# Mutations in a minibinder against a *Heliorestis convoluta* nucleotidyltransferase domain-containing protein

Target sequence: MLPYEKDINKIRSQLIEKFNPIDIILFGSCAKKRVRRGSDIDLCIIISTKNKRETTMEMYLAIESDIDIDFVLFTPDEWLTYKEDLTTFAGLIHRTGVSILDRYSEI

Starting binder sequence: DDEDEEELRFAREILAQAAEKGITEEQLDELIFFLRKYLDGFIVDAEEVPGSPGSKIIRIKDEDGEPRLVAILPLPQ

Predicted complex (target, then binder):
Amino acid sequence: MLPYEKDINKIRSQLIEKFNPIDIILFGSCAKKRVRRGSDIDLCIIISTKNKRETTMEMYLAIESDIDIDFVLFTPDEWLTYKEDLTTFAGLIHRTGVSILDRYSEI
Amino acid sequence: DDEDEEELRFAREILAQAAEKGITEEQLDELIFFLRKYLDGFIVDAEEVPGSPGSKIIRIKDEDGEPRLVAILPLPQ
């Protein structure tokens, strides 16, 4: 059973519909399947934008969720530049997270 | 606790690479944020090294306050 499965799928659908991201990557406790009481949903969003702060704020305003979400945004260029470097945030997320753009379900 | 030990082993690897390469203060902030999310159930703190401004001590403790990992990150390049 995946943690917050229904909630994460609702969030995923809204992100795809409203923002058309290049990728959505779940990280943190949900990606490890070790959710504790009060855990957030941590999502890394790969998205073409001229202003990451503005886009992040738009996501917080537009995405409905009963569970707290932390959004971390990278442009595709930033992601490609850093995703293989474990001393960077992108690298850590790439190594430990799981893409859910296609689906969030057990295989 | 096999999962806890595996997570601590990965954290040790990350901190060792950061110490070897050197990271900026901004990268350190991001690393601490990530570790707090990744090591849910542990306490992750960063402190200044006494007598060595810019260098940081990273301490990871379990719920009982027992130290599980200590790392020293050198002055940012």
């Amino acid at each position: 059973m995946l943690p917050y499965e229904k909630d994460i799928n609702k969030i995923r659908s809204q992100l795809i519909e409203k923002f058309n991201p290049i990728d959505i990557i779940l990280f943190g406790s949900c990606a490890k399947k070790r959710v504790r009481r009060g855990s957030d949903i941590d999502l890394c969003i790969i998205i073409s934008t001229k202003n990451k702060r503005e886009t992040t704020m738009e996501m917080y305003l537009a995405i409905e969720s009963d569970i707290d979400i932390d959004f971390v945004l990278f442009t595709p260029d930033e992601w490609l530049t850093y995703k293989e470097d474990l001393t960077t945030f992108a690298g850590l997320i790439h190594r430990t997270g799981v893409s859910i753009l296609d689906r969030y379900s057990e295989i | 606790d096999d999962e806890d030990e595996e997570e601590l082993r990965f954290a040790r690897e990350i901190l060792a690479q950061a110490a070897e390469k050197g990271i900026t203060e901004e990268q350190l902030d991001e690393l601490i944020f990530f570790l707090r999310k990744y090591l849910d159930g542990f306490i992750v703190d960063a402190e200044e090294v006494p007598g060595s401004p810019g260098s940081k001590i990273i301490r990871i403790k379990d719920e009982d306050g027992e130290p599980r990992l200590v790392a020293i990150l050198p002055l940012p390049q």

The site on the target has a largely nonpolar patch (Leu86, Thr87, Phe89, Leu92, Ile93 and Thr96), a basic stretch (Lys32, Arg34 and Arg36) and an acidic cluster (Asp40, Asp42 and Asp70). The 77-residue binder meets it mainly through two helices and the loop after the second. All structures and outcomes here are computed, not measured. Each candidate is made from, and compared with, the best design so far.

## Glycine 41 to aspartate

Binder Gly41 lies in the loop after helix 2 and only grazes target Arg36. With aspartate there, predicted binding is essentially unchanged, and the mutation is not kept. Asp41 forms salt bridges with target Arg34 and Arg36, while binder Glu7 stops packing against target Lys32. The new charge pairs may gain little because water competes for them.

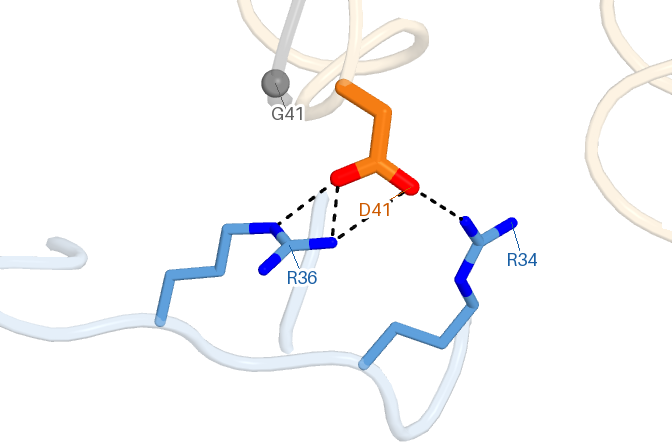
Glycine 41 to aspartate near target Arg34 and Arg36, with old side chains in gray, new ones in orange and target residues in blue. These views use one predicted model apiece and draw its polar contacts as dashes; the description keeps to bonds found in a majority of the models.

## Leucine 31 to methionine

In helix 2, binder Leu31 makes only slight contact with target Leu92. Methionine is predicted to strengthen binding and is carried forward. Met31 rests against target Thr87, and binder Phe10 gains contact with target Leu92. The longer, unbranched side chain probably fits this edge of the patch more closely.

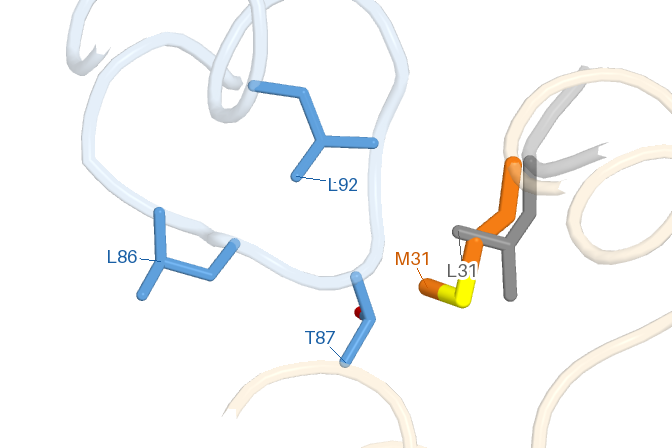
Leucine 31 to methionine, with target Leu86, Thr87 and Leu92.

## Glutamate 7 to aspartate, phenylalanine 33 to tyrosine and tyrosine 38 to phenylalanine

Binder Glu7, in helix 1, pairs with target Lys32 and Arg34. In helix 2, Phe33 lies against target Phe89, while Tyr38 contacts target Lys32 and Thr96 and makes a backbone hydrogen bond with that lysine. Predicted binding is improved, and all three mutations are kept.

Asp7 retains the salt bridges, and Phe38 retains the tyrosine's contacts. Tyr33 stays against Phe89 and adds a hydrogen bond to target Asp70, while binder Lys37 gains a backbone hydrogen bond with target Ser29. The added hydroxyl plausibly helps, but no mutation can be credited alone.

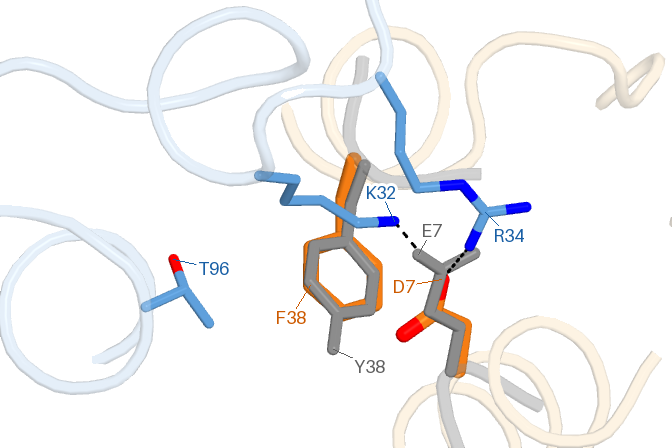
Tyrosine 38 to phenylalanine and glutamate 7 to aspartate, with target Lys32, Arg34 and Thr96.

## Glutamate 3 to aspartate and phenylalanine 34 to leucine

Binder Glu3, early in helix 1, brushes target Arg34, whereas Phe34 in helix 2 sits against target Phe89, Leu92 and Thr96. The pair of mutations is predicted to weaken binding greatly and is discarded. No reliable bound arrangement emerges. Leucine may be too small to replace the ring, though its effect is not isolated.

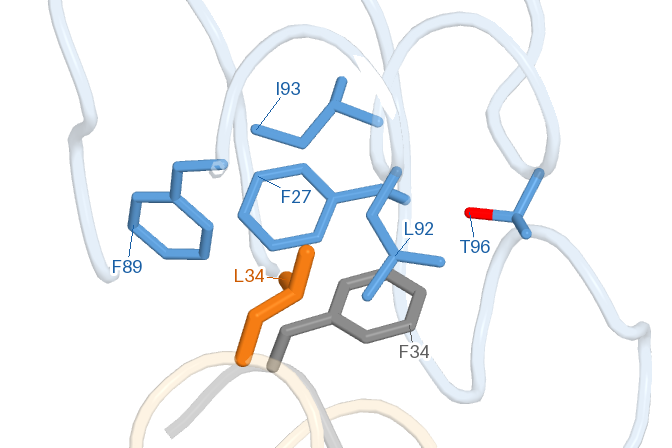
Phenylalanine 34 to leucine, with target Phe27, Phe89, Leu92, Ile93 and Thr96.

## Glutamate 30 to methionine, tyrosine 33 to arginine and phenylalanine 38 to alanine

All three positions are in helix 2. Glu30 and Tyr33 touch target Phe89, Tyr33 also bonds to target Asp70, and Phe38 meets target Lys32 and Thr96. Predicted binding is sharply reduced, so the candidate is dropped. Its placement on the target is uncertain. Removing two aromatic rings probably strips away packing surface, but the mutations cannot be separated.

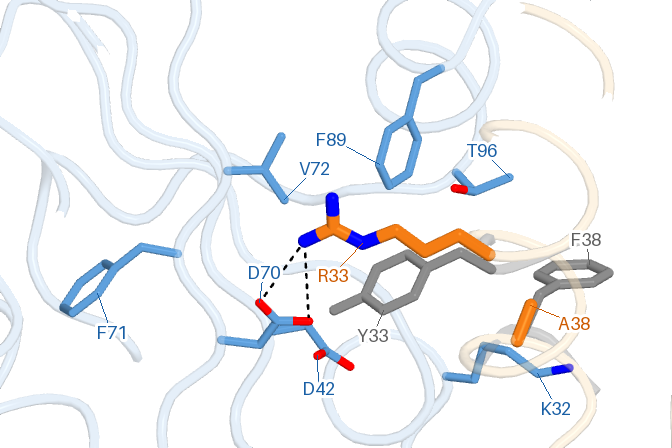
Tyrosine 33 to arginine and phenylalanine 38 to alanine, with target Lys32, Asp42, Asp70, Phe89 and Thr96 among the residues drawn.

## Glutamate 3 to aspartate, aspartate 4 to glutamine and glutamate 30 to tyrosine

Binder Glu3 skims target Arg34, Asp4 forms a salt bridge with it, and Glu30 leans on target Phe89. This combination is predicted to weaken binding substantially and is set aside. Asp3 and Tyr30 keep similar contacts, but neutral Gln4 loses the arginine. Binder Lys37 and Asp40 also lose contacts with target Ser29. The missing charge or the bulky tyrosine could be responsible.

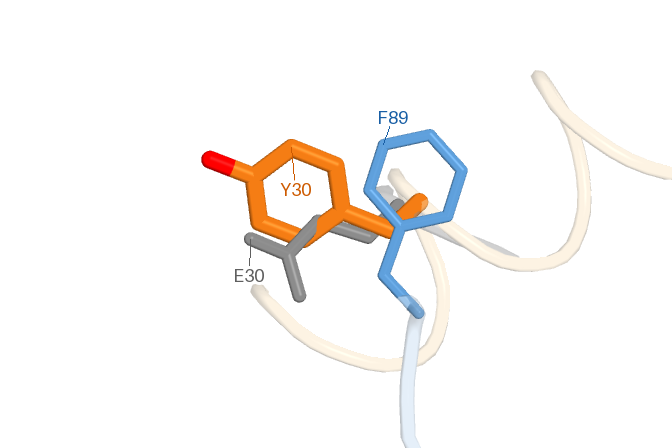
Glutamate 30 to tyrosine beside target Phe89.

## Glutamate 3 to tryptophan

Here binder Glu3, with its light contact to target Arg34, is replaced alone. Predicted binding is reduced, and glutamate stays. Trp3 does lie against the arginine, but a negative charge near this basic stretch appears to be worth more than the added surface.

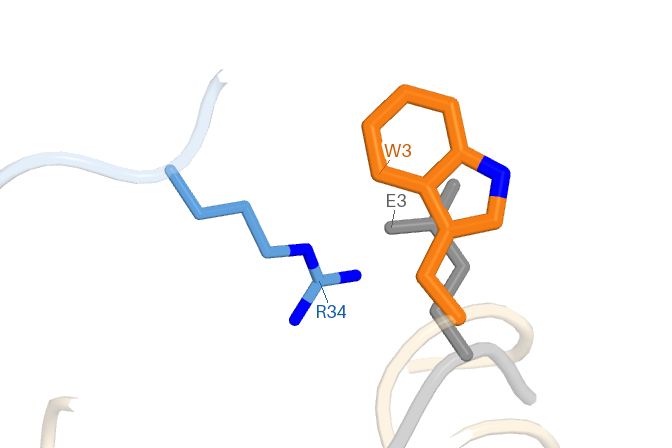
Glutamate 3 to tryptophan beside target Arg34.

## Glutamine 17 to leucine

From helix 1, binder Gln17 lightly touches target Leu86 and Thr87. Leucine improves predicted binding and is retained. Leu17 settles against Thr87, and binder Asp40 gains a hydrogen bond to target Ser29. A nonpolar side chain probably suits this edge of the patch better than an amide, which must shed water to approach it.

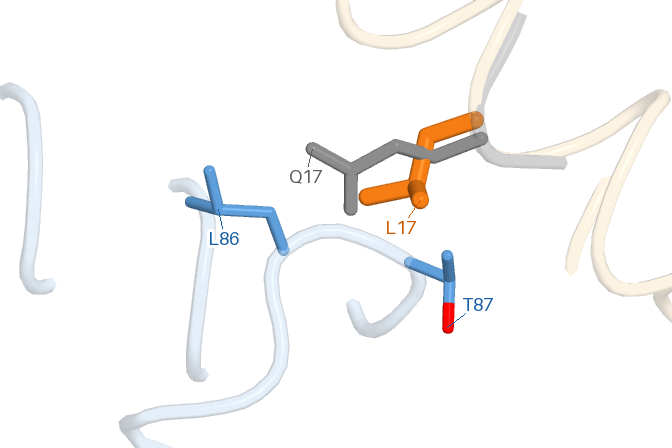
Glutamine 17 to leucine, with target Leu86 and Thr87.

## Arginine 12 to serine and isoleucine 14 to valine

Both positions are in helix 1, where Arg12 has no lasting contact with the target and Ile14 meets target Leu92. Together the mutations are predicted to strengthen binding, and both are carried forward. Ser12 stays clear of the target, Val14 still meets Leu92, and binder Leu17 shifts from target Thr87 to Leu86. Valine may let the helix sit differently, or losing a positive charge may help; the contacts do not settle which.

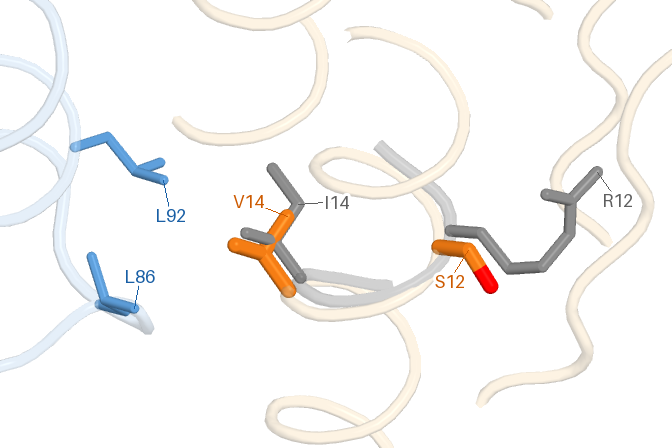
Isoleucine 14 to valine and arginine 12 to serine, with target Leu86 and Leu92.

## Aspartate 40 to proline

The binder's Asp40, in the loop after helix 2, contacts target Ser29 and Arg36. Proline leaves predicted binding about the same and is not adopted. Pro40 keeps only the Ser29 contact, and binder Phe38 loses its backbone hydrogen bond with target Lys32. The acid seems dispensable, although a stiffer loop might be offsetting the losses.

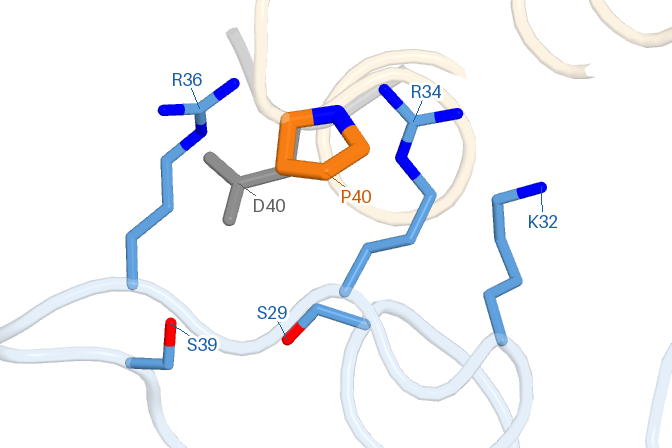
Aspartate 40 to proline, with target Ser29, Lys32, Arg34, Arg36 and Ser39.

## Glutamine 27 to asparagine, glycine 41 to aspartate and proline 76 to valine

Binder Gln27, in helix 2, grazes target Thr87 and Thr88, and Gly41 grazes target Arg36. Pro76, near the C-terminus, makes no persistent contact. Predicted binding is effectively unchanged, and none of the mutations is kept. Asn27 rests on Thr88, Asp41 again pairs with target Arg34 and Arg36, and Val76 stays free. Binder Met31 loses target Thr87, so gains and losses may cancel.

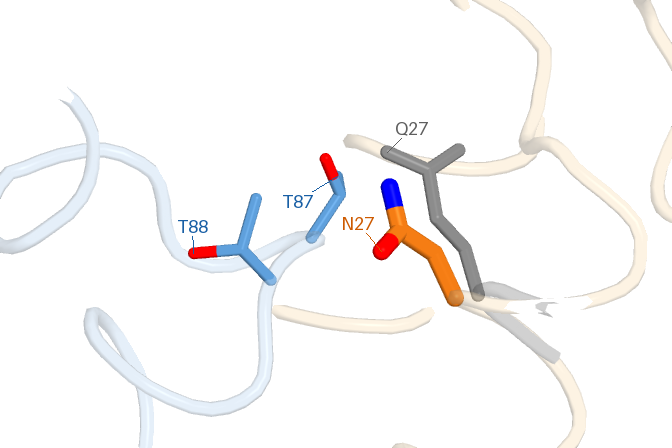
Glutamine 27 to asparagine, with target Thr87 and Thr88.

## Glutamate 20 to alanine and glutamate 30 to aspartate

Binder Glu20 does not engage the target, while Glu30 touches target Phe89. The mutations make no clear difference to predicted binding, and the best design so far stands. Ala20 is also free of the target, and Asp30 still reaches Phe89, suggesting that the shorter acid suffices.

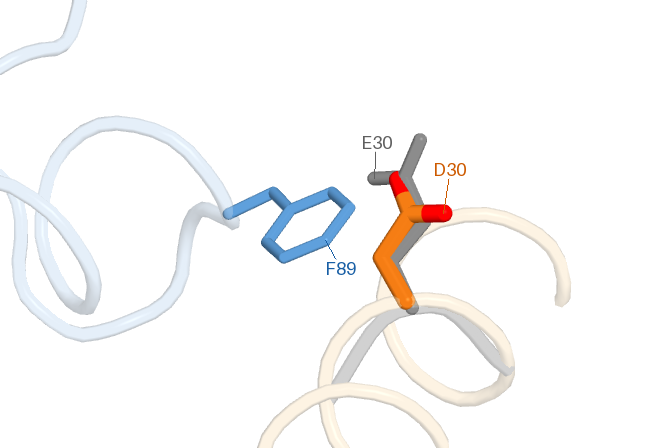
Glutamate 30 to aspartate beside target Phe89.

## Methionine 31 to leucine and lysine 37 to histidine

Binder Met31 now contacts target Thr87 and Leu92. Lys37, in helix 2, forms salt bridges with target Asp40, Asp42 and Asp70. Predicted binding is reduced, and both mutations are rejected. Leu31 only brushes Leu92, while His37 hydrogen-bonds to Asp42 but makes no salt bridges. A mostly neutral histidine probably serves the acidic cluster poorly, although undoing the earlier methionine gain could also explain the result.

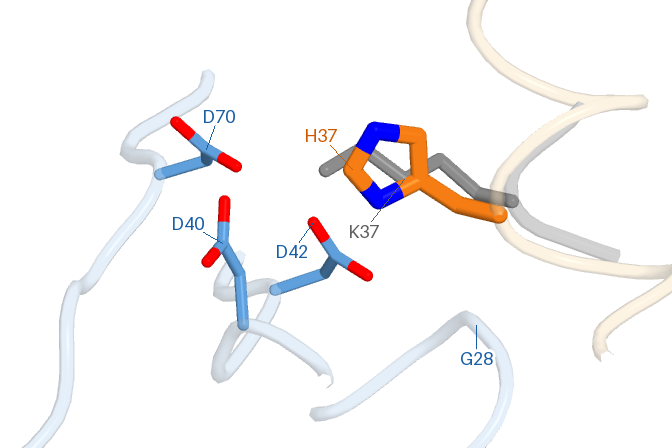
Lysine 37 to histidine, with target Gly28, Asp40, Asp42 and Asp70.

## Glutamate 30 to aspartate and valine 70 to threonine

Binder Glu30 borders target Phe89, and Val70, in strand 3, has no regular target contact. Predicted binding holds level, and neither mutation is retained. Asp30 preserves the Phe89 contact and Thr70 remains outside the interface, which probably explains the lack of effect.

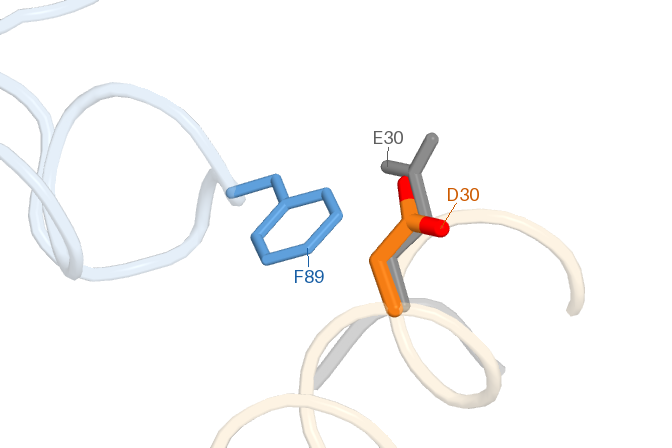
Glutamate 30 to aspartate, shown with target Phe89.

## Glutamate 30 to aspartate, glycine 41 to aspartate and serine 52 to aspartate

Binder Glu30 touches target Phe89, Gly41 skims target Arg36, and Ser52 lies in a loop without steady contacts. Predicted binding falls steeply, and the candidate is discarded. It yields no dependable complex. The first two mutations are each tolerated in other candidates, which points to Asp52 or to the combination, but the contacts offer no explanation.

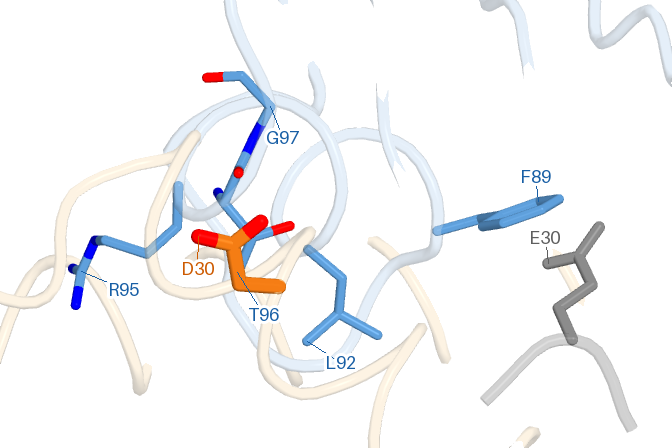
Glutamate 30 to aspartate, overlaid on the earlier design's pose, with target Phe89, Leu92, Arg95, Thr96 and Gly97.

## Glutamate 26 to glutamine

Binder Glu26 sits in helix 2 without consistently touching the target. Predicted binding is much the same with glutamine, which is not kept. Gln26 likewise finds no partner, so charge here appears to matter little.

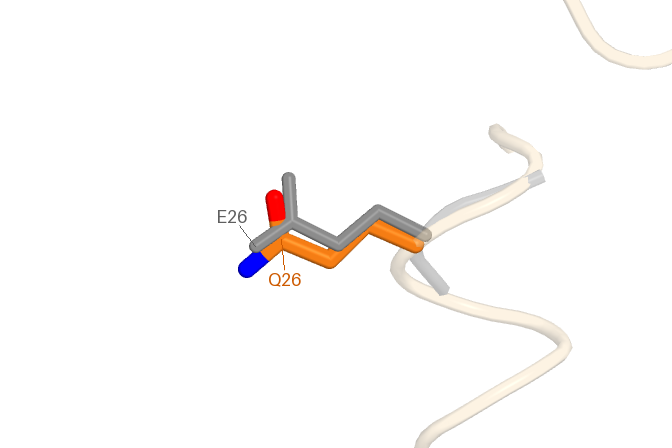
Glutamate 26 to glutamine, with no target residue near enough to draw.

## Aspartate 1 to arginine, lysine 21 to aspartate and glycine 41 to leucine

Binder Asp1 pairs with target Arg34, and Gly41 grazes target Arg36. Lys21, in helix 1, forms a salt bridge with target Asp85 and a hydrogen bond with target Thr87. These mutations are predicted to weaken binding severely and are dropped. Arg1 loses its partner, Asp21 keeps only a faint contact with Thr87, and Leu41 hardly reaches the arginines. Both charge reversals put like charges near each other, a likely cause, though neither is tested alone.

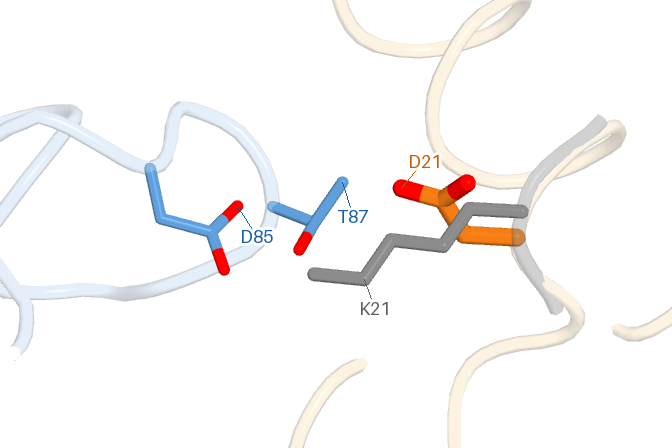
Lysine 21 to aspartate, with target Asp85 and Thr87.

## Phenylalanine 34 to glutamine

Binder Phe34 now nestles among target Phe89, Leu92, Ile93 and Thr96. With glutamine, predicted binding is greatly reduced, and phenylalanine stays. The binder can no longer be placed with confidence. This single mutation, consistent with the earlier leucine candidate, suggests that the patch needs a large aromatic side chain here.

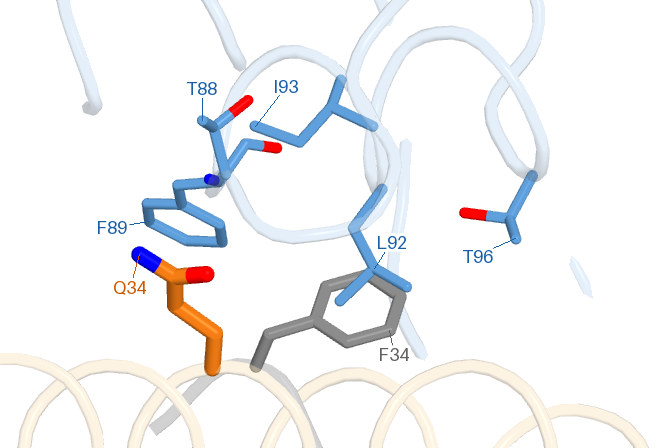
Phenylalanine 34 to glutamine, with target Thr88, Phe89, Leu92, Ile93 and Thr96.

## Phenylalanine 38 to glutamate

Binder Phe38 lies against target Lys32 and Thr96, with a backbone hydrogen bond to the lysine. Glutamate is predicted to weaken binding and is not kept. Glu38 preserves these contacts but forms no salt bridge with Lys32. A ring probably covers the lysine's aliphatic stem and the threonine better than a carboxylate does.

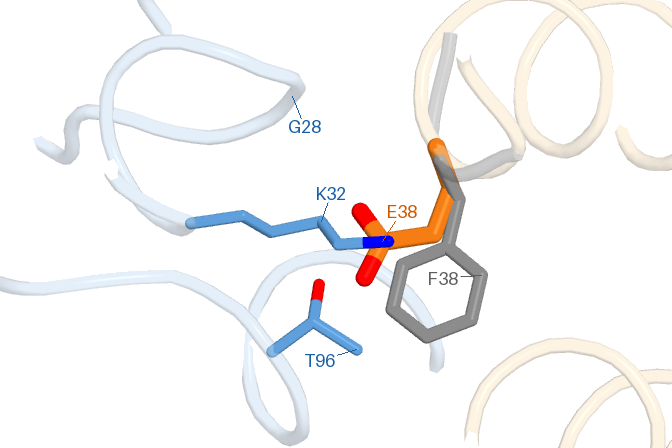
Phenylalanine 38 to glutamate, with target Gly28, Lys32 and Thr96.

## The final design

The best design overall is the candidate that introduces Ser12 and Val14, and it also carries Asp7, Leu17, Met31, Tyr33 and Phe38. Its predicted binding is greatly improved over the starting design, and its interface is modelled with confidence.

Final binder sequence: DDEDEEDLRFASEVLALAAEKGITEEQLDEMIYFLRKFLDGFIVDAEEVPGSPGSKIIRIKDEDGEPRLVAILPLPQ

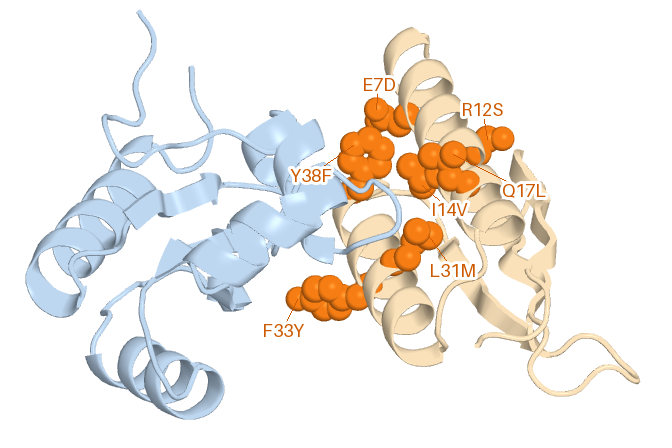
The final complex, with the target in pale blue, the binder in pale orange and side chains that differ from the start as orange spheres.

## What the predictions favor

On the target's nonpolar patch, the predictions favor phenylalanine at binder position 34, surrounded by Phe10, Val14, Leu17 and Met31. They also favor rings at positions 33 and 38, with Tyr33 bridging target Phe89 and Asp70, and Phe38 covering target Lys32 and Thr96.

Around the patch, the preferred charges complement the target: acids at binder positions 1, 3, 4 and 7 face the basic stretch, Lys21 faces target Asp85, and Lys37 faces the acidic cluster. Most of this evidence comes from combined mutations. Binder position 30 accepts either acid and position 40 accepts proline, while extra salt bridges from position 41 bring no predicted gain.

The predictions argue against shrinking Phe34 or making it polar, placing an acid at position 38, and removing or reversing the complementary charges on helix 1 or at position 37.